Mutations in an antibody Fv against a Treponema thioredoxin family protein

The starting design is an antibody Fv whose loops sit against helices and loops of a thioredoxin family protein from Treponema. All structures and binding effects here are computed predictions, not measurements.

Target: MEIKSIKILGRDGCRNCSTMFQNTMDILAEKNIACDCQHVTDLQQIMAYGVMSLPGLVINDKVVSYGKILSKADIEKFIEVN

Starting design: VH: QVQLQESGPGLVKPSQTLSLTCSFSGFSLSTEEVLVGWIRQPSGKGLEWLAHILWNDDKNYNPSLKSRLTISKDTSKNQVSLKITSVTAADTAVYFCARTKQLGSPADSWGQGTLVTVSS VL: DIQMTQSTSSLSASVGDRVTITCRASQSIGDNLNWYQQKPGKAVKLLIYWESKLQSGVPSRFSGSGSGTDYTLTISSLQQEDFATYFCQQGLSLPYTFGQGTKLEIK

Antibody residues carry H: or L: for the heavy or light chain, each numbered sequentially, and target residues have no prefix. The light chain surrounds Arg11 with a salt bridge from L:Asp31, a hydrogen bond from L:Asn32 and packing from L:Trp50. L:Asp31 also contacts Arg15 and Asn16, L:Glu51 forms a salt bridge with Arg15, and L:Leu92 rests on Gly67 and Ile69. H:Leu54 lies against Met47, while H:Leu103 and L:Leu94 meet Met52.

1. What do L:N32D and L:L94P do together? Predicted affinity holds about level, so the start remains the working design. L:Asp32 turns the hydrogen bond with Arg11 into a salt bridge and hydrogen bonds to Asn16, but L:Pro94 gives up Met52 and only grazes Ser53. Elsewhere, H:Glu33 gains packing on Leu43 and H:Asn60 bonds to the Met52 backbone. Gains and losses may cancel.

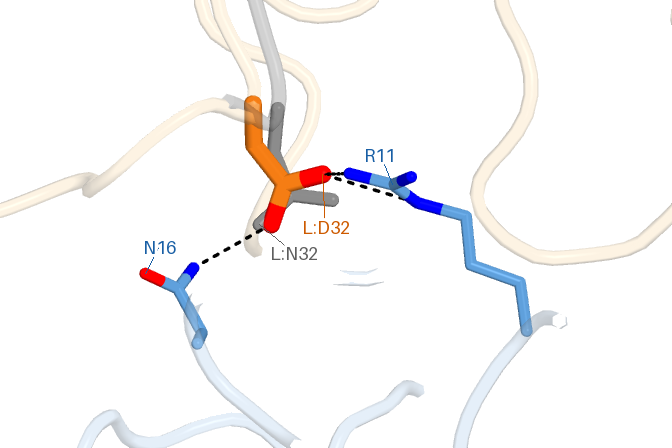
L:N32D is shown with the old side chain in gray, the new one in orange, and target Arg11 and Asn16 in blue. Throughout, dashed lines are the polar contacts of just the one model drawn; the text counts only contacts that most of the models share.

2. How does the design fare with H:E33G and H:T100I? Predicted affinity increases, and both mutations are carried forward. H:Glu33 only skims Leu43 and Gln44 on a target helix, and the glycine just brushes Leu43. Neither residue at H:100 keeps a steady target contact. The contacts do not explain the gain, and neither mutation can be credited alone.

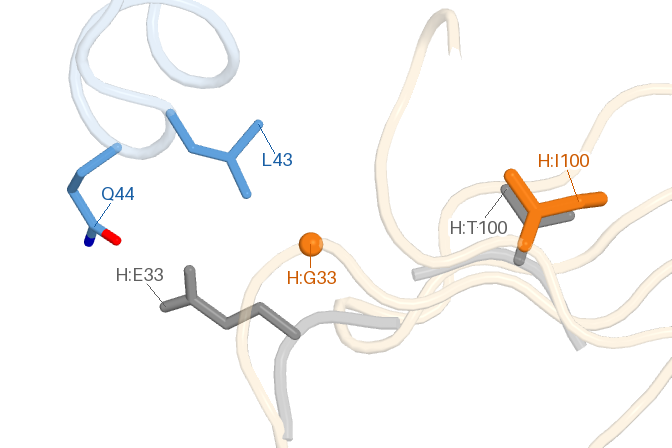
H:E33G and H:T100I are shown with target Leu43 and Gln44.

3. What happens with L:L92F? Predicted affinity decreases sharply, so leucine stays. It lies along the target loop of Gly67, Lys68 and Ile69, whereas the phenylalanine variant cannot be placed reliably. The larger, rigid ring may not fit there.

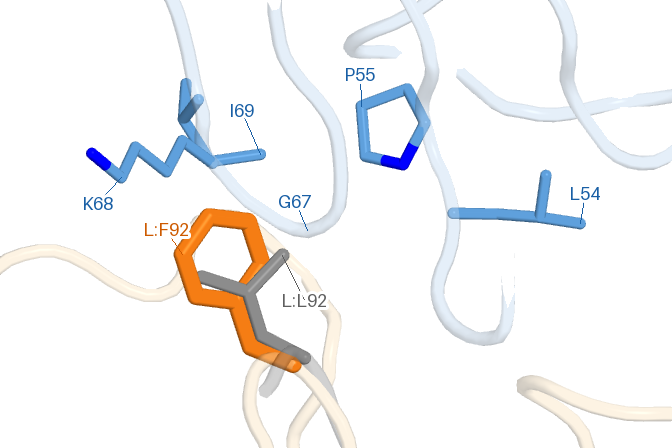
L:L92F is overlaid on the earlier pose beside target Gly67, Lys68 and Ile69.

4. What is the effect of H:S105Y? It increases predicted affinity and joins the working design. Serine at this CDR-H3 position has no lasting target contact, while tyrosine just reaches Arg11. Aromatic rings can pair favorably with arginine, but so faint a contact is a tentative explanation.

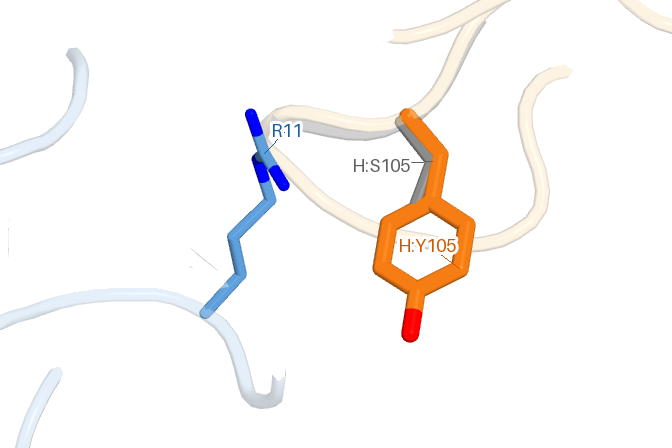
H:S105Y is shown with target Arg11.

5. What follows from pairing H:Y105D with L:N32E? Predicted affinity decreases, and neither is kept. H:Asp105 loses the tyrosine's light touch on Arg11, while L:Glu32 replaces a hydrogen bond to that arginine with a salt bridge. L:Ser93 gains a bond to the Gly67 backbone, and L:Asp31 loses its backbone bond to Asn16. Either mutation could be responsible, but extra negative charge evidently does not guarantee a gain.

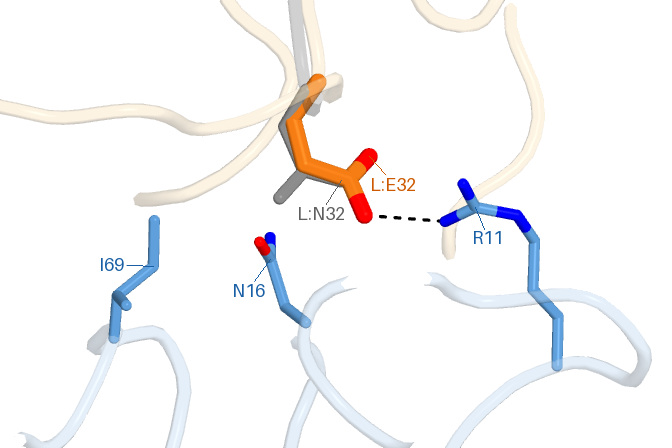
L:N32E is shown with target Arg11, Asn16 and Ile69.

6. How does the interface respond to L:E51R? There is a large decrease in predicted affinity, and glutamate is retained. Its salt bridge from CDR-L2 to Arg15 gives way to neighboring positive charges, which probably repel. L:Asp31 also loses its packing on Arg15, and L:Asn32 its hydrogen bond to Arg11.

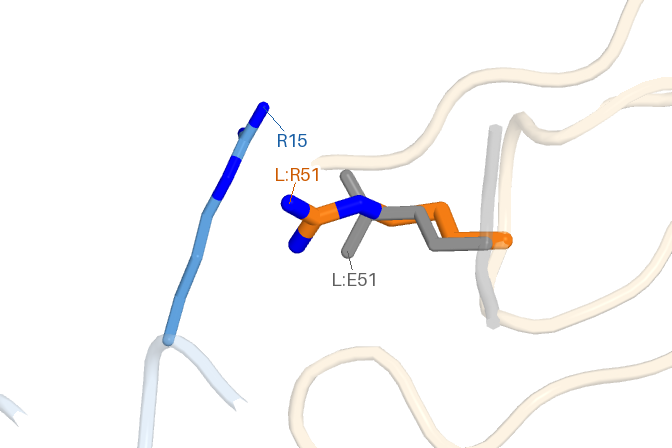
L:E51R is shown with target Arg15.

7. What about L:W50M together with L:L92F? Predicted affinity decreases steeply, and both are dropped. In the working design, L:Trp50 lies against Arg11, while L:Leu92 covers Gly67 through Ile69 and makes a backbone hydrogen bond to Ser53. The variant has no dependable modeled placement. Since L:L92F was already costly alone, this trial cannot reveal the methionine's share.

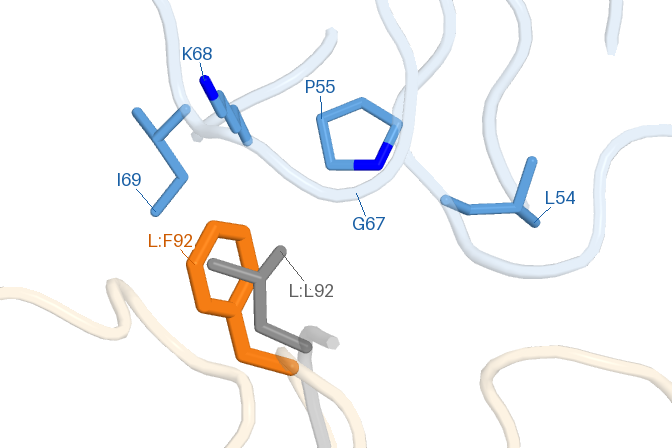
L:L92F is shown with target Leu54, Pro55 and Gly67 through Ile69.

8. Where does H:L103R lead? It greatly decreases predicted affinity and is set aside. The leucine in CDR-H3 nestles against Met52, Ser53 and Leu54, but with arginine the binding arrangement becomes uncertain. A charge is probably hard to accommodate on this largely nonpolar loop.

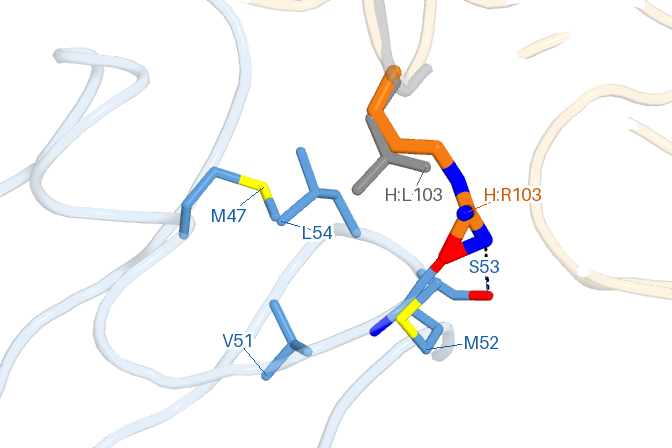
H:L103R is shown with target Met52, Ser53 and Leu54.

9. And what does H:L103W do? Predicted affinity decreases, though less than with arginine, so leucine remains. Tryptophan keeps Met52 and Ser53, leaves Leu54, and reaches Leu43, Ile46, Met47 and Val51. Meanwhile, H:Gln102 loses Leu43, L:Leu92 loses Lys68, and L:Asp31 loses its backbone bond to Asn16. The bulky ring may win its contacts at the expense of the surrounding fit.

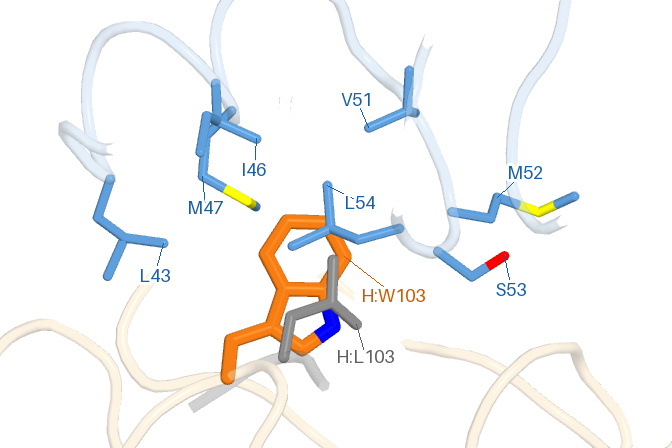
H:L103W is shown with target Leu43, Ile46, Met47 and Val51 through Leu54.

10. What comes of L:D31N? A sharp decrease in predicted affinity leaves aspartate in place. This CDR-L1 residue forms a salt bridge with Arg11, rests against Arg15 and makes a backbone bond to Asn16. Asparagine offers only a hydrogen bond to Arg11, and L:Leu92 also slips off Lys68. Because the side chains are similar in shape, the missing charge is the likely cause.

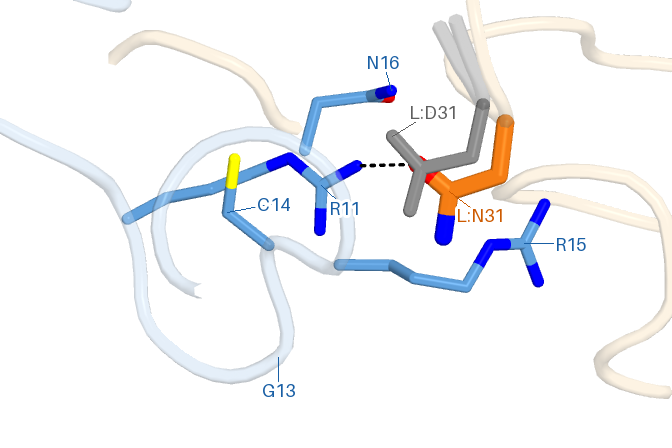
L:D31N is shown with target Arg11, Arg15 and Asn16.

11. How does H:G104Y play out? Predicted affinity increases, and the mutation enters the working design. Glycine merely grazes Arg11, whereas tyrosine packs against helical Leu43, Ile46 and Met47 and the loop from Val51 to Leu54, and hydrogen bonds to the Val51 backbone. A ring with a polar tip seems well suited to this hydrophobic patch. H:Leu103 gains Met47 and H:Glu32 shifts there from Gln44, although L:Asp31 loses its Arg15 packing and Asn16 bond.

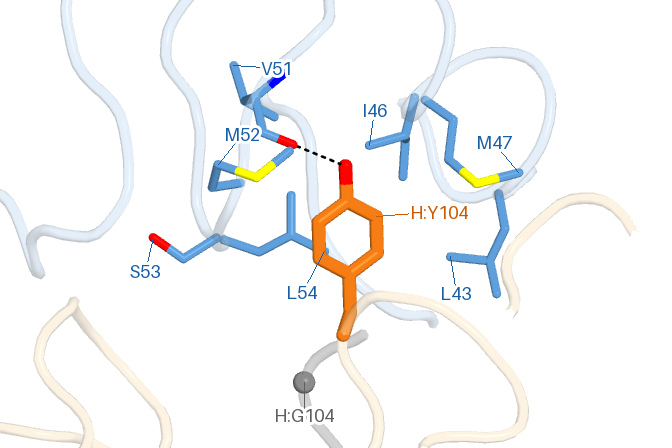
H:G104Y is shown with target Leu43, Ile46, Met47 and Val51 through Leu54.

12. What results from L:G30R? Predicted affinity decreases greatly, and glycine is kept. It sits in CDR-L1 just within reach of Asn16 and Ile69, while the arginine variant yields no trustworthy placement. A long side chain may crowd this spot or alter a loop shape that glycine permits.

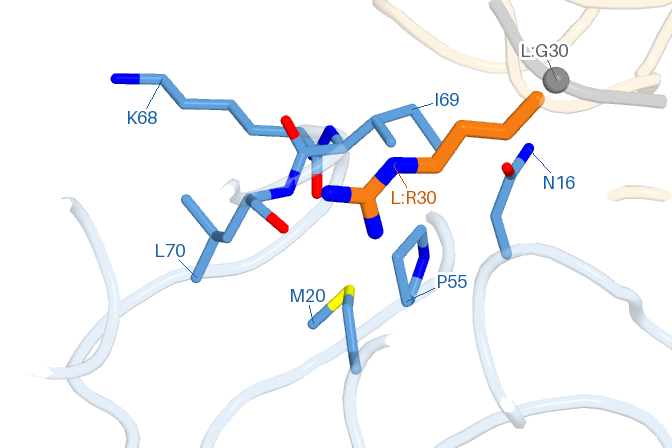
L:G30R is overlaid on the earlier pose near target Asn16, Met20, Lys68 and Ile69.

13. How does L:N32Q compare with the working design? Predicted affinity is essentially unchanged, and the mutation is not adopted. The longer amide gives up the hydrogen bond to Arg11 and only brushes Leu54, suggesting that this bond contributes little here.

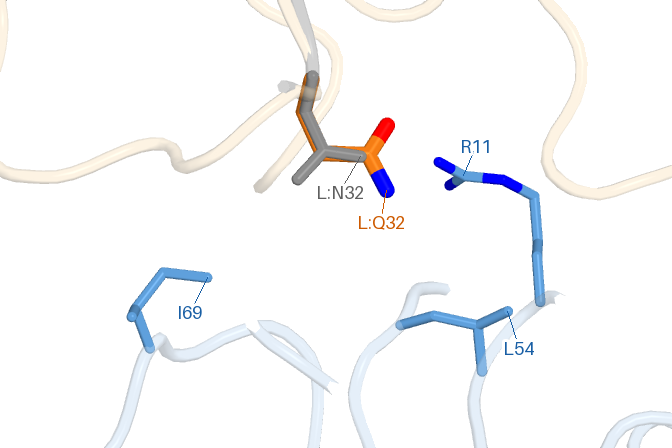
L:N32Q is shown with target Arg11, Leu54 and Ile69.

14. What does L:G30Q bring? It decreases predicted affinity sharply, so glycine stays again. Glutamine packs against Asn16, which glycine only skims, and that contact does not explain the loss. With neutral and charged replacements both faring badly, size or backbone geometry is a likelier cause than charge alone.

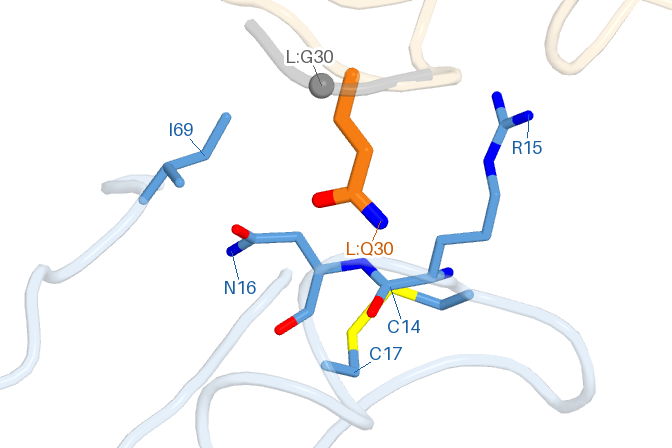
L:G30Q is shown with target Cys14 through Cys17 and Ile69.

15. What is the outcome of L:L92D? The decrease in predicted affinity is large, and the mutation is discarded. Leucine rests on Gly67 and Ile69 with a backbone bond to Ser53, but the aspartate variant cannot be positioned with confidence. Taken with phenylalanine, this suggests that the site needs both nonpolar character and a particular size.

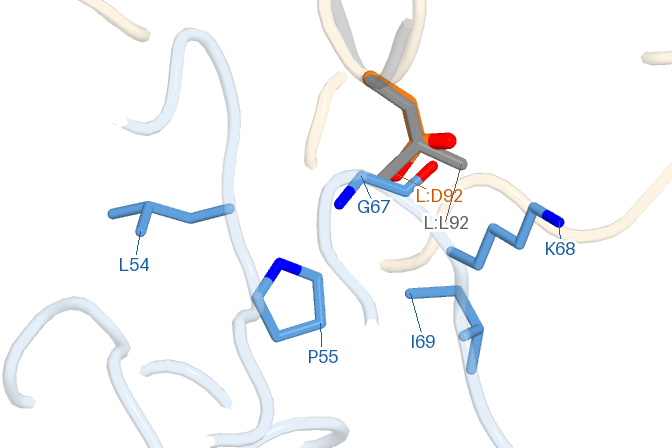
L:L92D is overlaid on the earlier pose beside target Gly67, Lys68 and Ile69.

16. How does the design take L:W50K? Predicted affinity decreases steeply, so tryptophan remains. Its ring lies against Arg11, whereas lysine only grazes Cys14, and the bond from L:Asn32 to Arg11 disappears too. Swapping an aromatic face for a positive charge probably suits the arginine poorly.

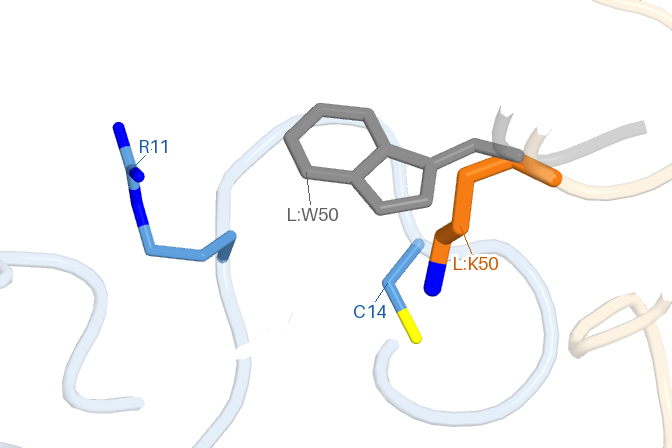
L:W50K is shown with target Arg11 and Cys14.

17. What happens with H:E32A? Predicted affinity stays about the same, and the working design keeps glutamate. This CDR-H1 side chain leans on Met47, while alanine makes no steady contact, so that packing appears dispensable.

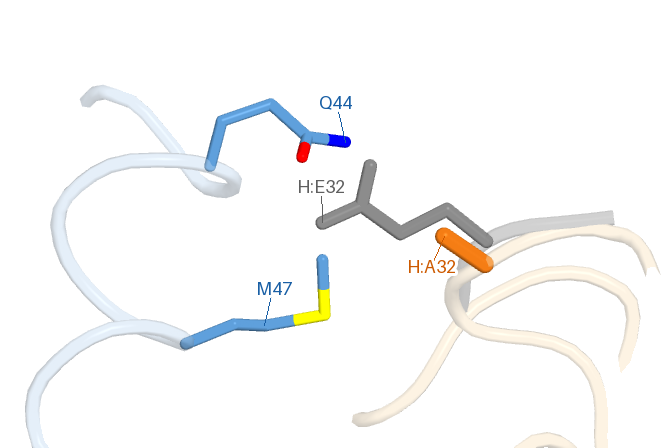
H:E32A is shown with target Gln44 and Met47.

The best design overall carries H:E33G, H:T100I, H:G104Y and H:S105Y. Its predicted affinity is far above that of the start, and its interface is modeled with moderate confidence.

Final design: VH: QVQLQESGPGLVKPSQTLSLTCSFSGFSLSTEGVLVGWIRQPSGKGLEWLAHILWNDDKNYNPSLKSRLTISKDTSKNQVSLKITSVTAADTAVYFCARIKQLYYPADSWGQGTLVTVSS VL: DIQMTQSTSSLSASVGDRVTITCRASQSIGDNLNWYQQKPGKAVKLLIYWESKLQSGVPSRFSGSGSGTDYTLTISSLQQEDFATYFCQQGLSLPYTFGQGTKLEIK

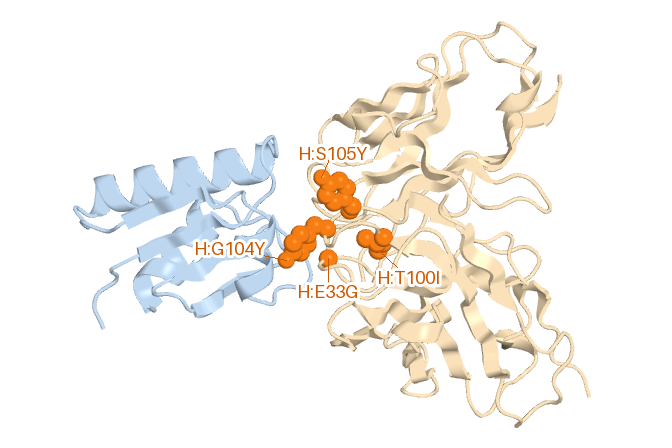
The final complex is shown with the target in pale blue, the binder in pale orange, and side chains that differ from the start as orange spheres.

What does this target want from a binder? Around Arg11 and Arg15, the predictions favor acidic side chains at L:31 and L:51 and an aromatic face at L:50. On the patch formed by Leu43, Ile46, Met47 and Val51 through Leu54, they favor leucine at H:103 beside a tyrosine at H:104 that both packs and bonds to the target backbone. They also favor leucine at L:92 against Gly67 and Ile69, and glycine at L:30. H:Tyr105 and the pairing of H:Gly33 with H:Ile100 help for less clear reasons, while H:32 and L:32 tolerate some change.

The predictions argue against positive charges near the target's arginines, removing the charge at L:31, long side chains at L:30, and charged or bulky aromatic replacements for L:Leu92 and H:Leu103.